Target, a thioredoxin-like fold domain-containing protein from Mucorineae (possibly a single domain of it): MSFRPPRSLPILTLFHNAKSERSKAALSLLQNKQKNASGEEKYRIDVIDENQQAPTDTQLKQIASFLNSPTPWKEMMLNDQITNAHDAFKALEKKPDLLNCPIVVDWEKGKAVIGSPTLDEIEKMIQARNK

Starting binder, an 81-residue minibinder: SEEEERQYDEVDELIAEIEAYVAFLLKSGNKEARREGQDLKWEYYRIYQAFWFTGDAEEAIRKMKALREKLRRAVAAELAQ

The predicted pose of the binder on its target:
């Protein structure tokens, strides 16, 4: 007997800065590539707008883990002095623009990419969902 | 199998309830409730990710029930305000 995983759409979470043109372009890219040629959705988009509420300590830790980087806080934050989730959260409550949006998290693959300075890594992540 | 169909039905019911509680918390005017809703939403995503890779419906149901209890407490706390 073989076990079949349940049918589900992958979840891609976008950390979004509505004031950033690159972040708006990332959202458009995710939306424009969401459907295959048959019109079927390839993933769900979860948008977290940093201007409404800062990402939580838990979310920041998970992004850092999923980046698989020796220096995740330097990549995630526009302040080199921030080296942990707690300090990042407190800083982002004061200055949301310190988060290096756009950031996309792929929950099925356990990966995160940052769309700075270009959207290339986000596009690669989306293309990995093409079959 | 009939057992797998029952388990998938139970997972679907848990997902619907969890997502409704999360939506309620995320719409709150209370910053602490919204923060907790975001954290619990991500815990839900982690359970879903594990289920996708393992296919272990029994573990997913167990973890989703535990998460549902956290959500019920958070919703009750918000309603009491």
């Amino acid at each position: 007997m073989s076990f079949r995983p349940p049918r589900s759409l992958p979840i891609l979470t976008l950390f979004h800065n509505a004031k950033s043109e690159r972040s708006k372009a990332a959202l458009s890219l995710l939306q424009n590539k969401q459907k295959n040629a048959s019109g079927e959705e390839k993933y769900r988009i979860d948008v977290i707008d940093e201007n409404q509420q800062a990402p939580t300590d838990t979310q920041l830790k998970q992004i850092a883990s999923f980046l698989n980087s020796p220096t995740p806080w330097k990549e995630m934050m526009l302040n080199d002095q921030i080296t942990n989730a707690h300090d990042a959260f407190k800083a982002l409550e004061k200055k949301p623009d310190l988060l290096n949006c756009p950031i996309v998290v792929d929950w099925e693959k356990g990966k995160a990419v940052i769309g700075s300075p270009t959207l290339d890594e986000i596009e690669k992540m989306i293309q990995a969902r093409n079959k | 199998s009939e057992e797998e169909e029952r388990q998938y039905d139970e997972v679907d019911e848990l997902i619907a309830e969890i997502e409704a509680y999360v939506a309620f918390l995320l719409k709150s005017g209370n910053k602490e409730a919204r923060r907790e809703g975001q954290d619990l939403k991500w815990e839900y995503y982690r359970i879903y990710q594990a289920f996708w890779f393992t296919g272990d419906a029994e573990e997913a149901i167990r973890k989703m029930k535990a998460l549902r209890e956290k959500l019920r407490r958070a919703v009750a706390a918000e309603l009491a305000q």

The site combined the target's proline-rich N-terminal loop, strands bearing Ile11, Phe15 and Asp46, a helix bearing Gln59, and a loop bearing Trp107 and Glu108. The binder met it mainly through helix 2, with some help from helix 1. All structures and changes in binding were computed, not measured. Each mutant was compared with the parent sequence, the best design up to that point.

## Mutant 1: Gln38 and Tyr44

In silico, changing glutamine 38 to leucine and tyrosine 44 to glutamate lowered affinity. Both helix 2 residues had only grazed the target, Gln38 near its Gln53 and Gln59, and Tyr44 near its Arg44. The mutant could not be placed reliably, which such faint contacts did not explain.

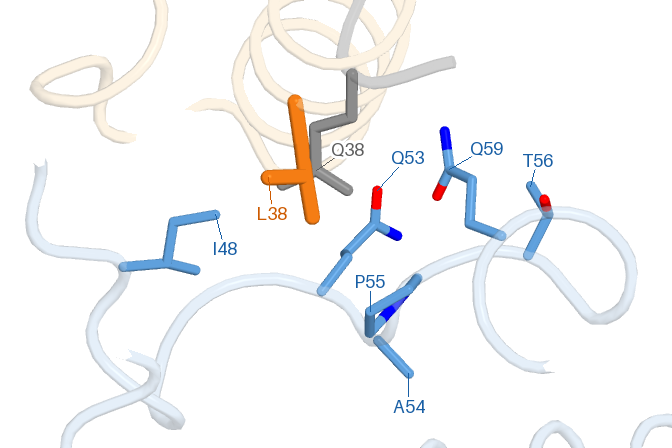
Glutamine 38 to leucine near Gln53 and Gln59, with the old side chain gray, the new one orange and target residues blue. Only one of the repeated predictions is pictured each time, with dashes for its possible hydrogen bonds; the text goes by what most predictions agree on, which may be fewer bonds.

## Mutant 2: Trp42

Carrying tryptophan 42 to leucine, the binder was predicted to attach about as firmly as before. On helix 2, Trp42 had rested against the target's Phe15, Gln59, Gln62 and Trp107. Leucine kept Gln59 and Trp107 and added Thr58, suggesting that tryptophan's bulk was dispensable. The parent sequence was retained.

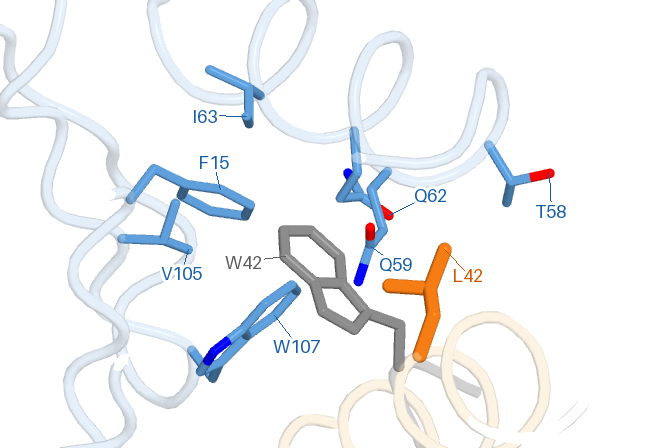
Tryptophan 42 to leucine, with target Phe15, Gln59 and Trp107.

## Mutant 3: Tyr45

As for tyrosine 45 to asparagine, the binder ended up with worse predicted binding. This helix 2 tyrosine had lain against the target's Ile11, Asp46 and Trp107 and hydrogen-bonded to Asp46. No dependable complex emerged, perhaps because a small polar amide could not cover that largely nonpolar patch.

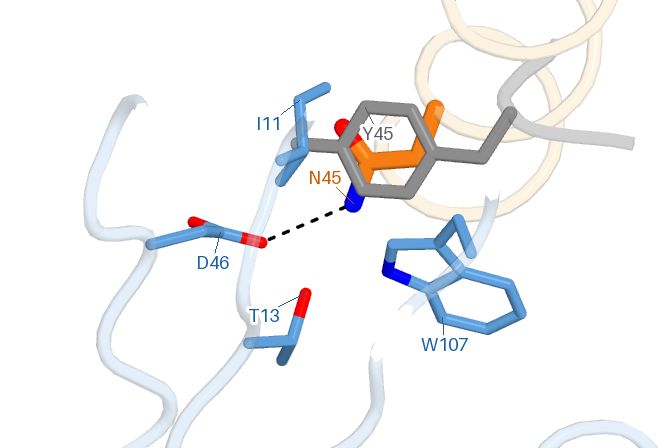
Tyrosine 45 to asparagine, with target Ile11, Asp46 and Trp107.

## Mutant 4: Tyr48 and Trp52

With tyrosine 48 to asparagine and tryptophan 52 to arginine, both on helix 2, modelled binding was tighter. Asn48 traded packing against the target's Ile11 for a hydrogen bond to its Ser8. Trp52 had hydrogen-bonded to the target's Glu108; Arg52 made a salt bridge there, bonded to the Ser8 backbone and lay along Leu9 and Pro10. These links plausibly outweighed the target's like-charged Arg129 nearby. Both mutations entered the parent sequence.

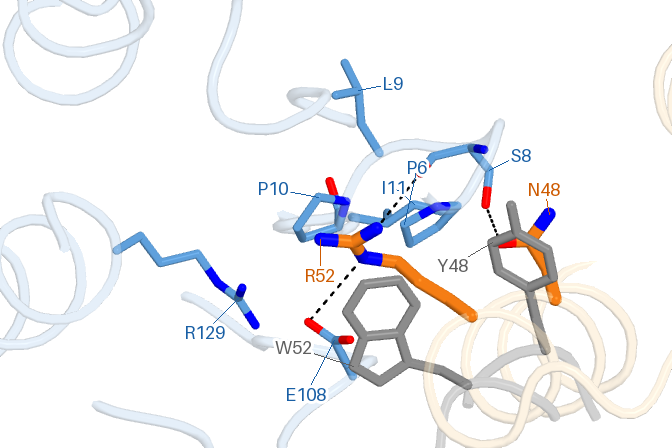
Tyrosine 48 to asparagine and tryptophan 52 to arginine, with target Ser8, Ile11 and Glu108.

## Mutant 5: Leu26 and Lys31

After leucine 26 to tyrosine and lysine 31 to arginine, computed affinity was far lower. Leu26, on helix 1, had made no lasting target contact, while Lys31, on helix 2, had formed a salt bridge with the target's Glu93. The mutant found no convincing position. Since arginine preserved the charge, the contacts offered no clear explanation.

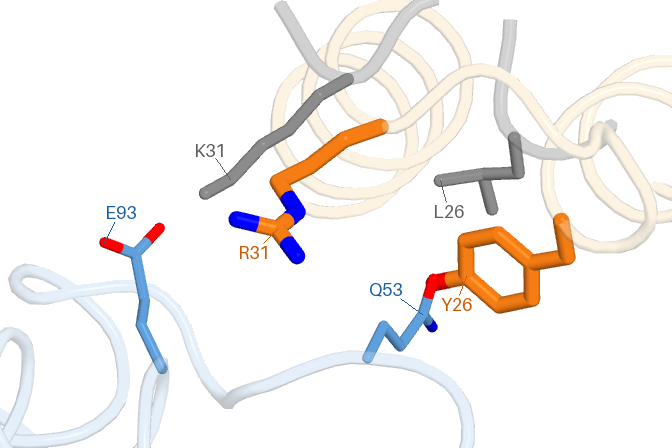
Leucine 26 to tyrosine and lysine 31 to arginine, with target Gln53 and Glu93.

## Mutant 6: Arg34 and Gln49

In silico, arginine 34 to histidine with glutamine 49 to histidine, both on helix 2, reduced affinity. His34 hydrogen-bonded to the target's Gln53, which arginine had only brushed. His49 exchanged glutamine's bonds to the target backbone at Leu9 and Ile11 for bonds at Trp107 and Glu108. Neither mutation could be blamed individually.

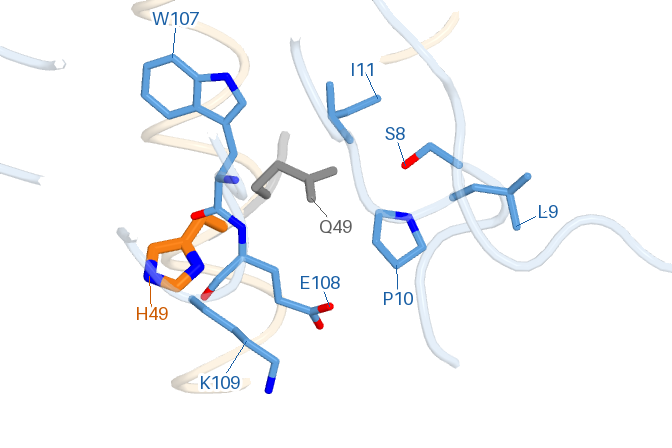
Glutamine 49 to histidine, with target Leu9, Ile11, Trp107 and Glu108.

## Mutant 7: Ile15

Carrying isoleucine 15 to arginine, the binder was expected to attach far less firmly. Ile15, on helix 1, had no consistent target contact, yet the mutant yielded no reliable complex. Arginine may have disturbed the binder's own packing or brought positive charge too near the target's Arg7.

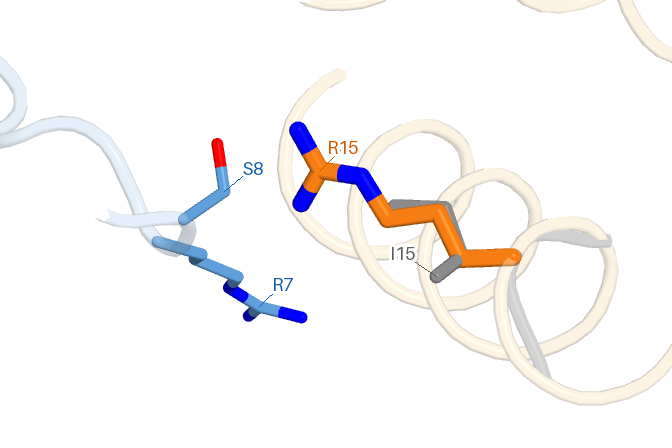
Isoleucine 15 to arginine, laid onto the earlier design's pose beside target Arg7 and Ser8.

## Mutant 8: Gln38 and Arg52

As for glutamine 38 to tyrosine with arginine 52 to asparagine, predicted binding ended up about the same. Position 38 swapped a backbone hydrogen bond to the target's Gln59 for packing against its Gln53. Asn52 lost the salt bridge but hydrogen-bonded to the target's Arg7, Ser8 and Glu108, which may have compensated. The parent sequence stood.

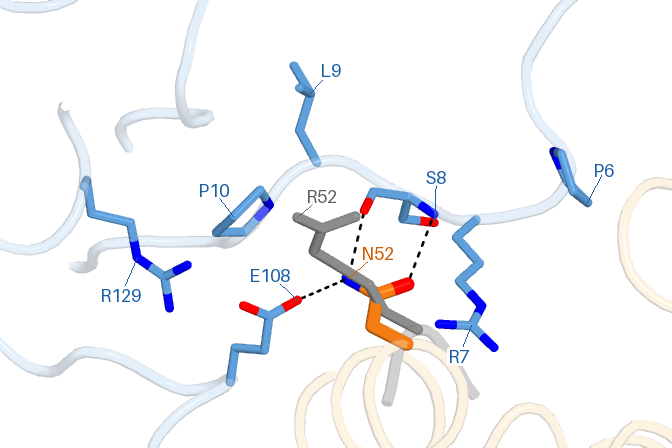
Arginine 52 to asparagine, with target Arg7, Ser8 and Glu108.

## Mutant 9: Gln38 and Arg52

With glutamine 38 to isoleucine and arginine 52 to tyrosine, modelled binding was much looser. No credible arrangement replaced the parent's links to the target's Gln59, Ser8 and Glu108. A rigid ring may have suited position 52 poorly, though Ile38 could also have contributed.

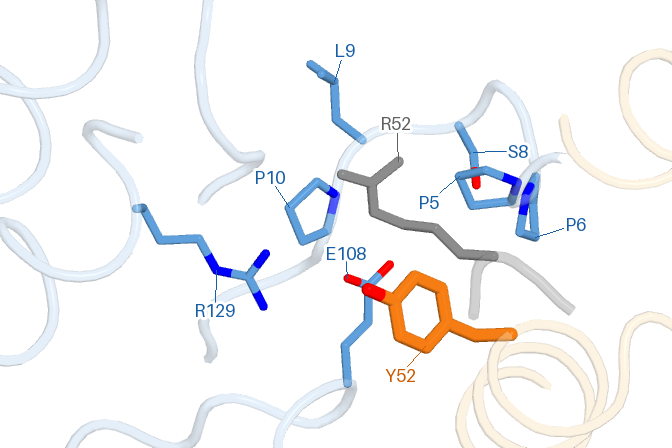
Arginine 52 to tyrosine, with target Ser8, Pro10 and Glu108.

## Mutant 10: Gln38 and Gln49

After glutamine 38 to glutamate and glutamine 49 to serine, predicted affinity was lower. Glu38 still hydrogen-bonded to the target's Gln59. Ser49 touched only the target's Glu108, giving up the backbone bonds to Leu9 and Ile11. Either the added negative charge or the change at 49 could have been responsible.

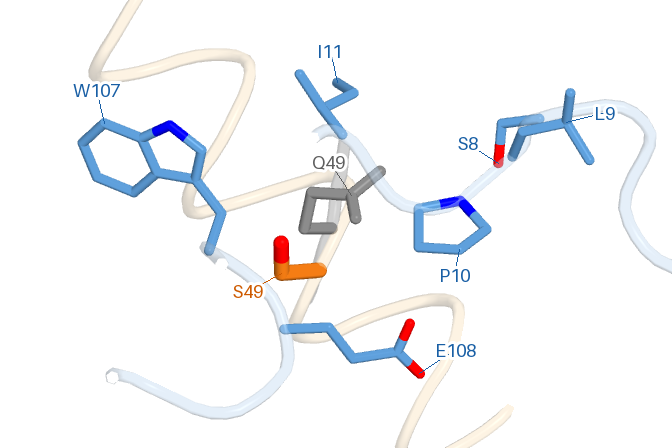
Glutamine 49 to serine, with target Leu9, Ile11 and Glu108.

## Mutant 11: Trp42

In silico, tryptophan 42 to phenylalanine raised affinity greatly. The smaller ring kept the target's Phe15, Gln59 and Trp107, left Gln62 and Ile63, and reached Ile48, against which the binder's Gln38 now also settled. Phenylalanine apparently fitted this hollow better than tryptophan while retaining the Phe15 contact that leucine had lost. It joined the parent sequence.

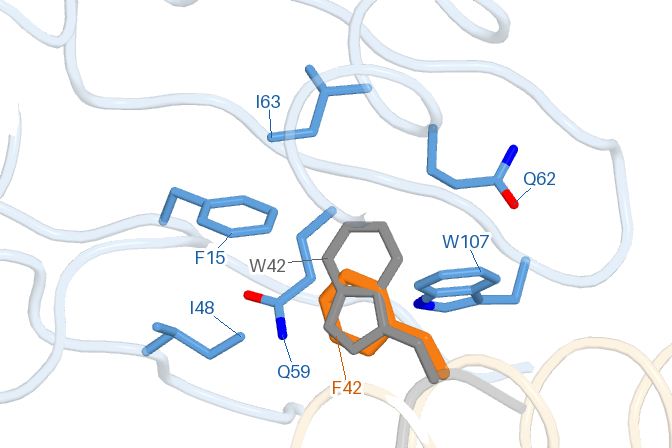
Tryptophan 42 to phenylalanine, with target Phe15, Ile48, Gln59 and Trp107.

## Mutant 12: Arg52

Carrying arginine 52 to lysine, the binder was predicted to hold on far less firmly. Lysine kept the salt bridge to the target's Glu108 but lost the Ser8 backbone bond and the packing along Pro6, Leu9 and Pro10. Charge alone seemed insufficient: arginine's broad guanidinium group could engage both loops at once.

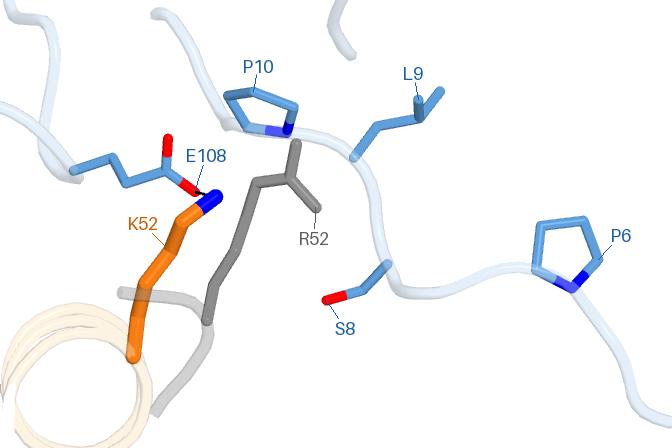
Arginine 52 to lysine, with target Ser8, Pro10 and Glu108.

## Mutant 13: Tyr45 and Gln49

As for tyrosine 45 to phenylalanine with glutamine 49 to alanine, the binder ended up with better computed binding. Phe45 kept tyrosine's packing without its hydrogen bond to the target's Asp46. Ala49 shed glutamine's backbone bonds and touched only the target's Glu108, so those bonds appeared dispensable. On helix 1, Glu5 gained salt bridges to the target's Arg4 and Arg7, and Tyr8 bonded to the Arg4 backbone. Both mutations were carried forward, their separate contributions unknown.

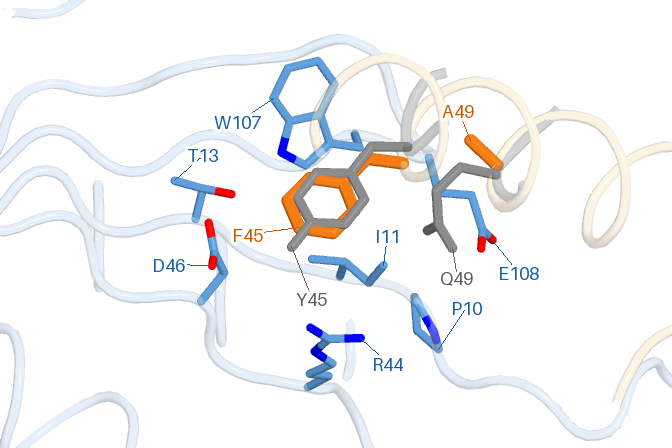
Tyrosine 45 to phenylalanine and glutamine 49 to alanine, with target Ile11, Asp46, Trp107 and Glu108.

## Mutant 14: Ile15 and Gln38

With isoleucine 15 to arginine and glutamine 38 to glutamate, modelled binding was far looser. Arg15 hydrogen-bonded to the target's Ser8, but the binder's Tyr8 lost its hold on the target's Arg4, Pro5 and Pro6. Glu38 merely skimmed the target's Ile48 and Gln59, where glutamine had sat snugly. Arg15 had already fared badly alone and may have sufficed to cause the drop.

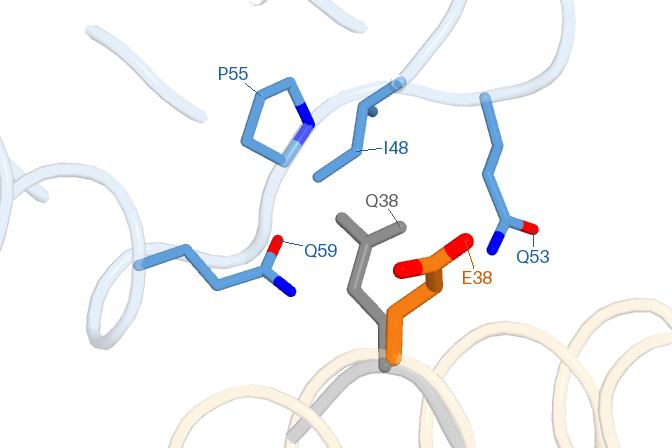
Glutamine 38 to glutamate, with target Ile48, Gln53 and Gln59.

## Mutant 15: Phe45

After phenylalanine 45 to histidine, expected affinity was lower. Histidine still met the target's Ile11 and Trp107 but no longer its Asp46. Together with the asparagine result, this suggested a need for a larger, more hydrophobic ring.

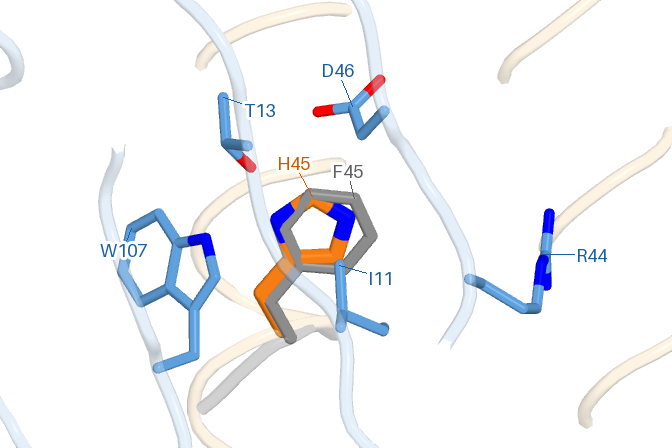
Phenylalanine 45 to histidine, with target Ile11, Asp46 and Trp107.

## Mutant 16: Phe51

In silico, phenylalanine 51 to tyrosine left affinity essentially unchanged. Either ring on helix 2 rested against the target's Pro6, and the hydroxyl found no partner. The binder's Tyr8 slipped off the target's Pro5 and Pro6 at no evident cost. The parent sequence kept phenylalanine.

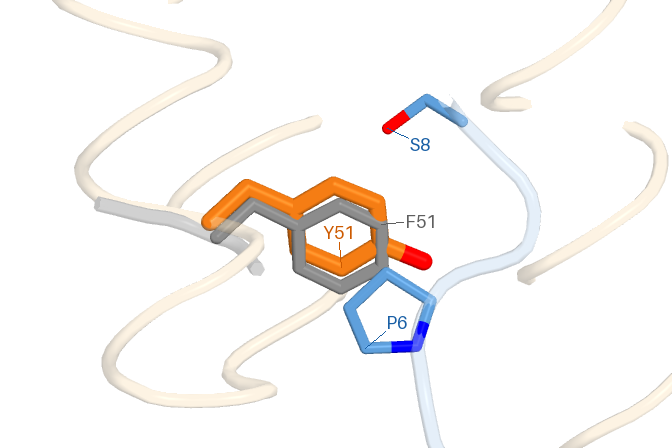
Phenylalanine 51 to tyrosine, with target Pro6 and Ser8.

## Mutant 17: Arg52

Carrying arginine 52 to tryptophan, the binder was computed to attach much less firmly. Tryptophan retained the bond to the target's Ser8 backbone but lost the Glu108 salt bridge and Leu9 packing. The binder's Asn48 also let go of the target's Leu9 and Ile11. This reversal implied that arginine had contributed to the gain in mutant 4.

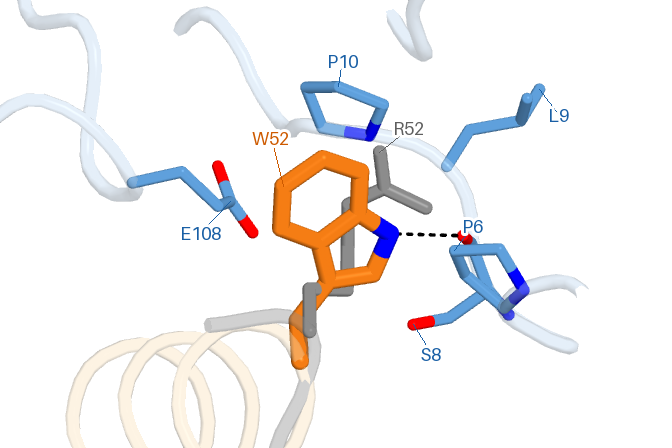
Arginine 52 to tryptophan, with target Pro6, Ser8, Leu9 and Glu108.

## The resulting design

The best design overall was mutant 13: SEEEERQYDEVDELIAEIEAYVAFLLKSGNKEARREGQDLKFEYFRINAAFRFTGDAEEAIRKMKALREKLRRAVAAELAQ

It differed from the start by Phe42, Phe45, Asn48, Ala49 and Arg52. Its interface was modelled with confidence, and its predicted binding was far better.

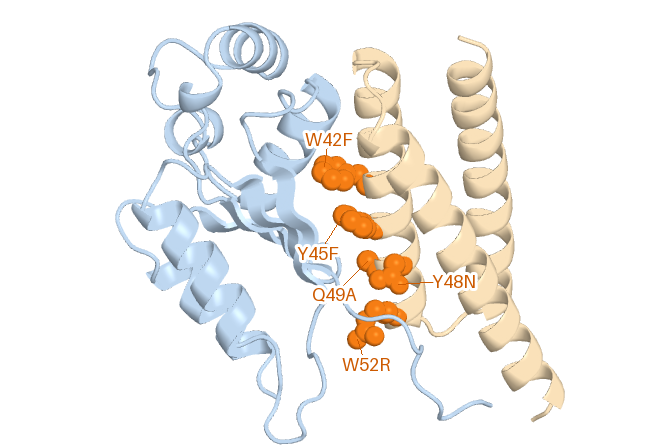
The whole final complex, with the target pale blue, the binder pale orange and the changed side chains as orange spheres.

The predictions favored an aromatic center on helix 2: phenylalanine at 42 against the target's Phe15, Ile48 and Trp107, and a hydrophobic ring at 45 over its Ile11. They favored arginine at 52, linking the target's Ser8 backbone to Glu108. Asparagine at 48 and alanine at 49 suited this arrangement, although neither was tested alone, and either phenylalanine or tyrosine served at 51.

Around that center, the binder's Glu5, Asp9, Asp12 and Glu19 paired with target arginines, and its Lys31, Arg35 and Lys41 with the target's Glu93 and Asp46. The predictions argued against arginine at 15, smaller polar residues at 45, and lysine or tryptophan at 52. They also gave no reason to replace Gln38, though it was only ever mutated alongside another position.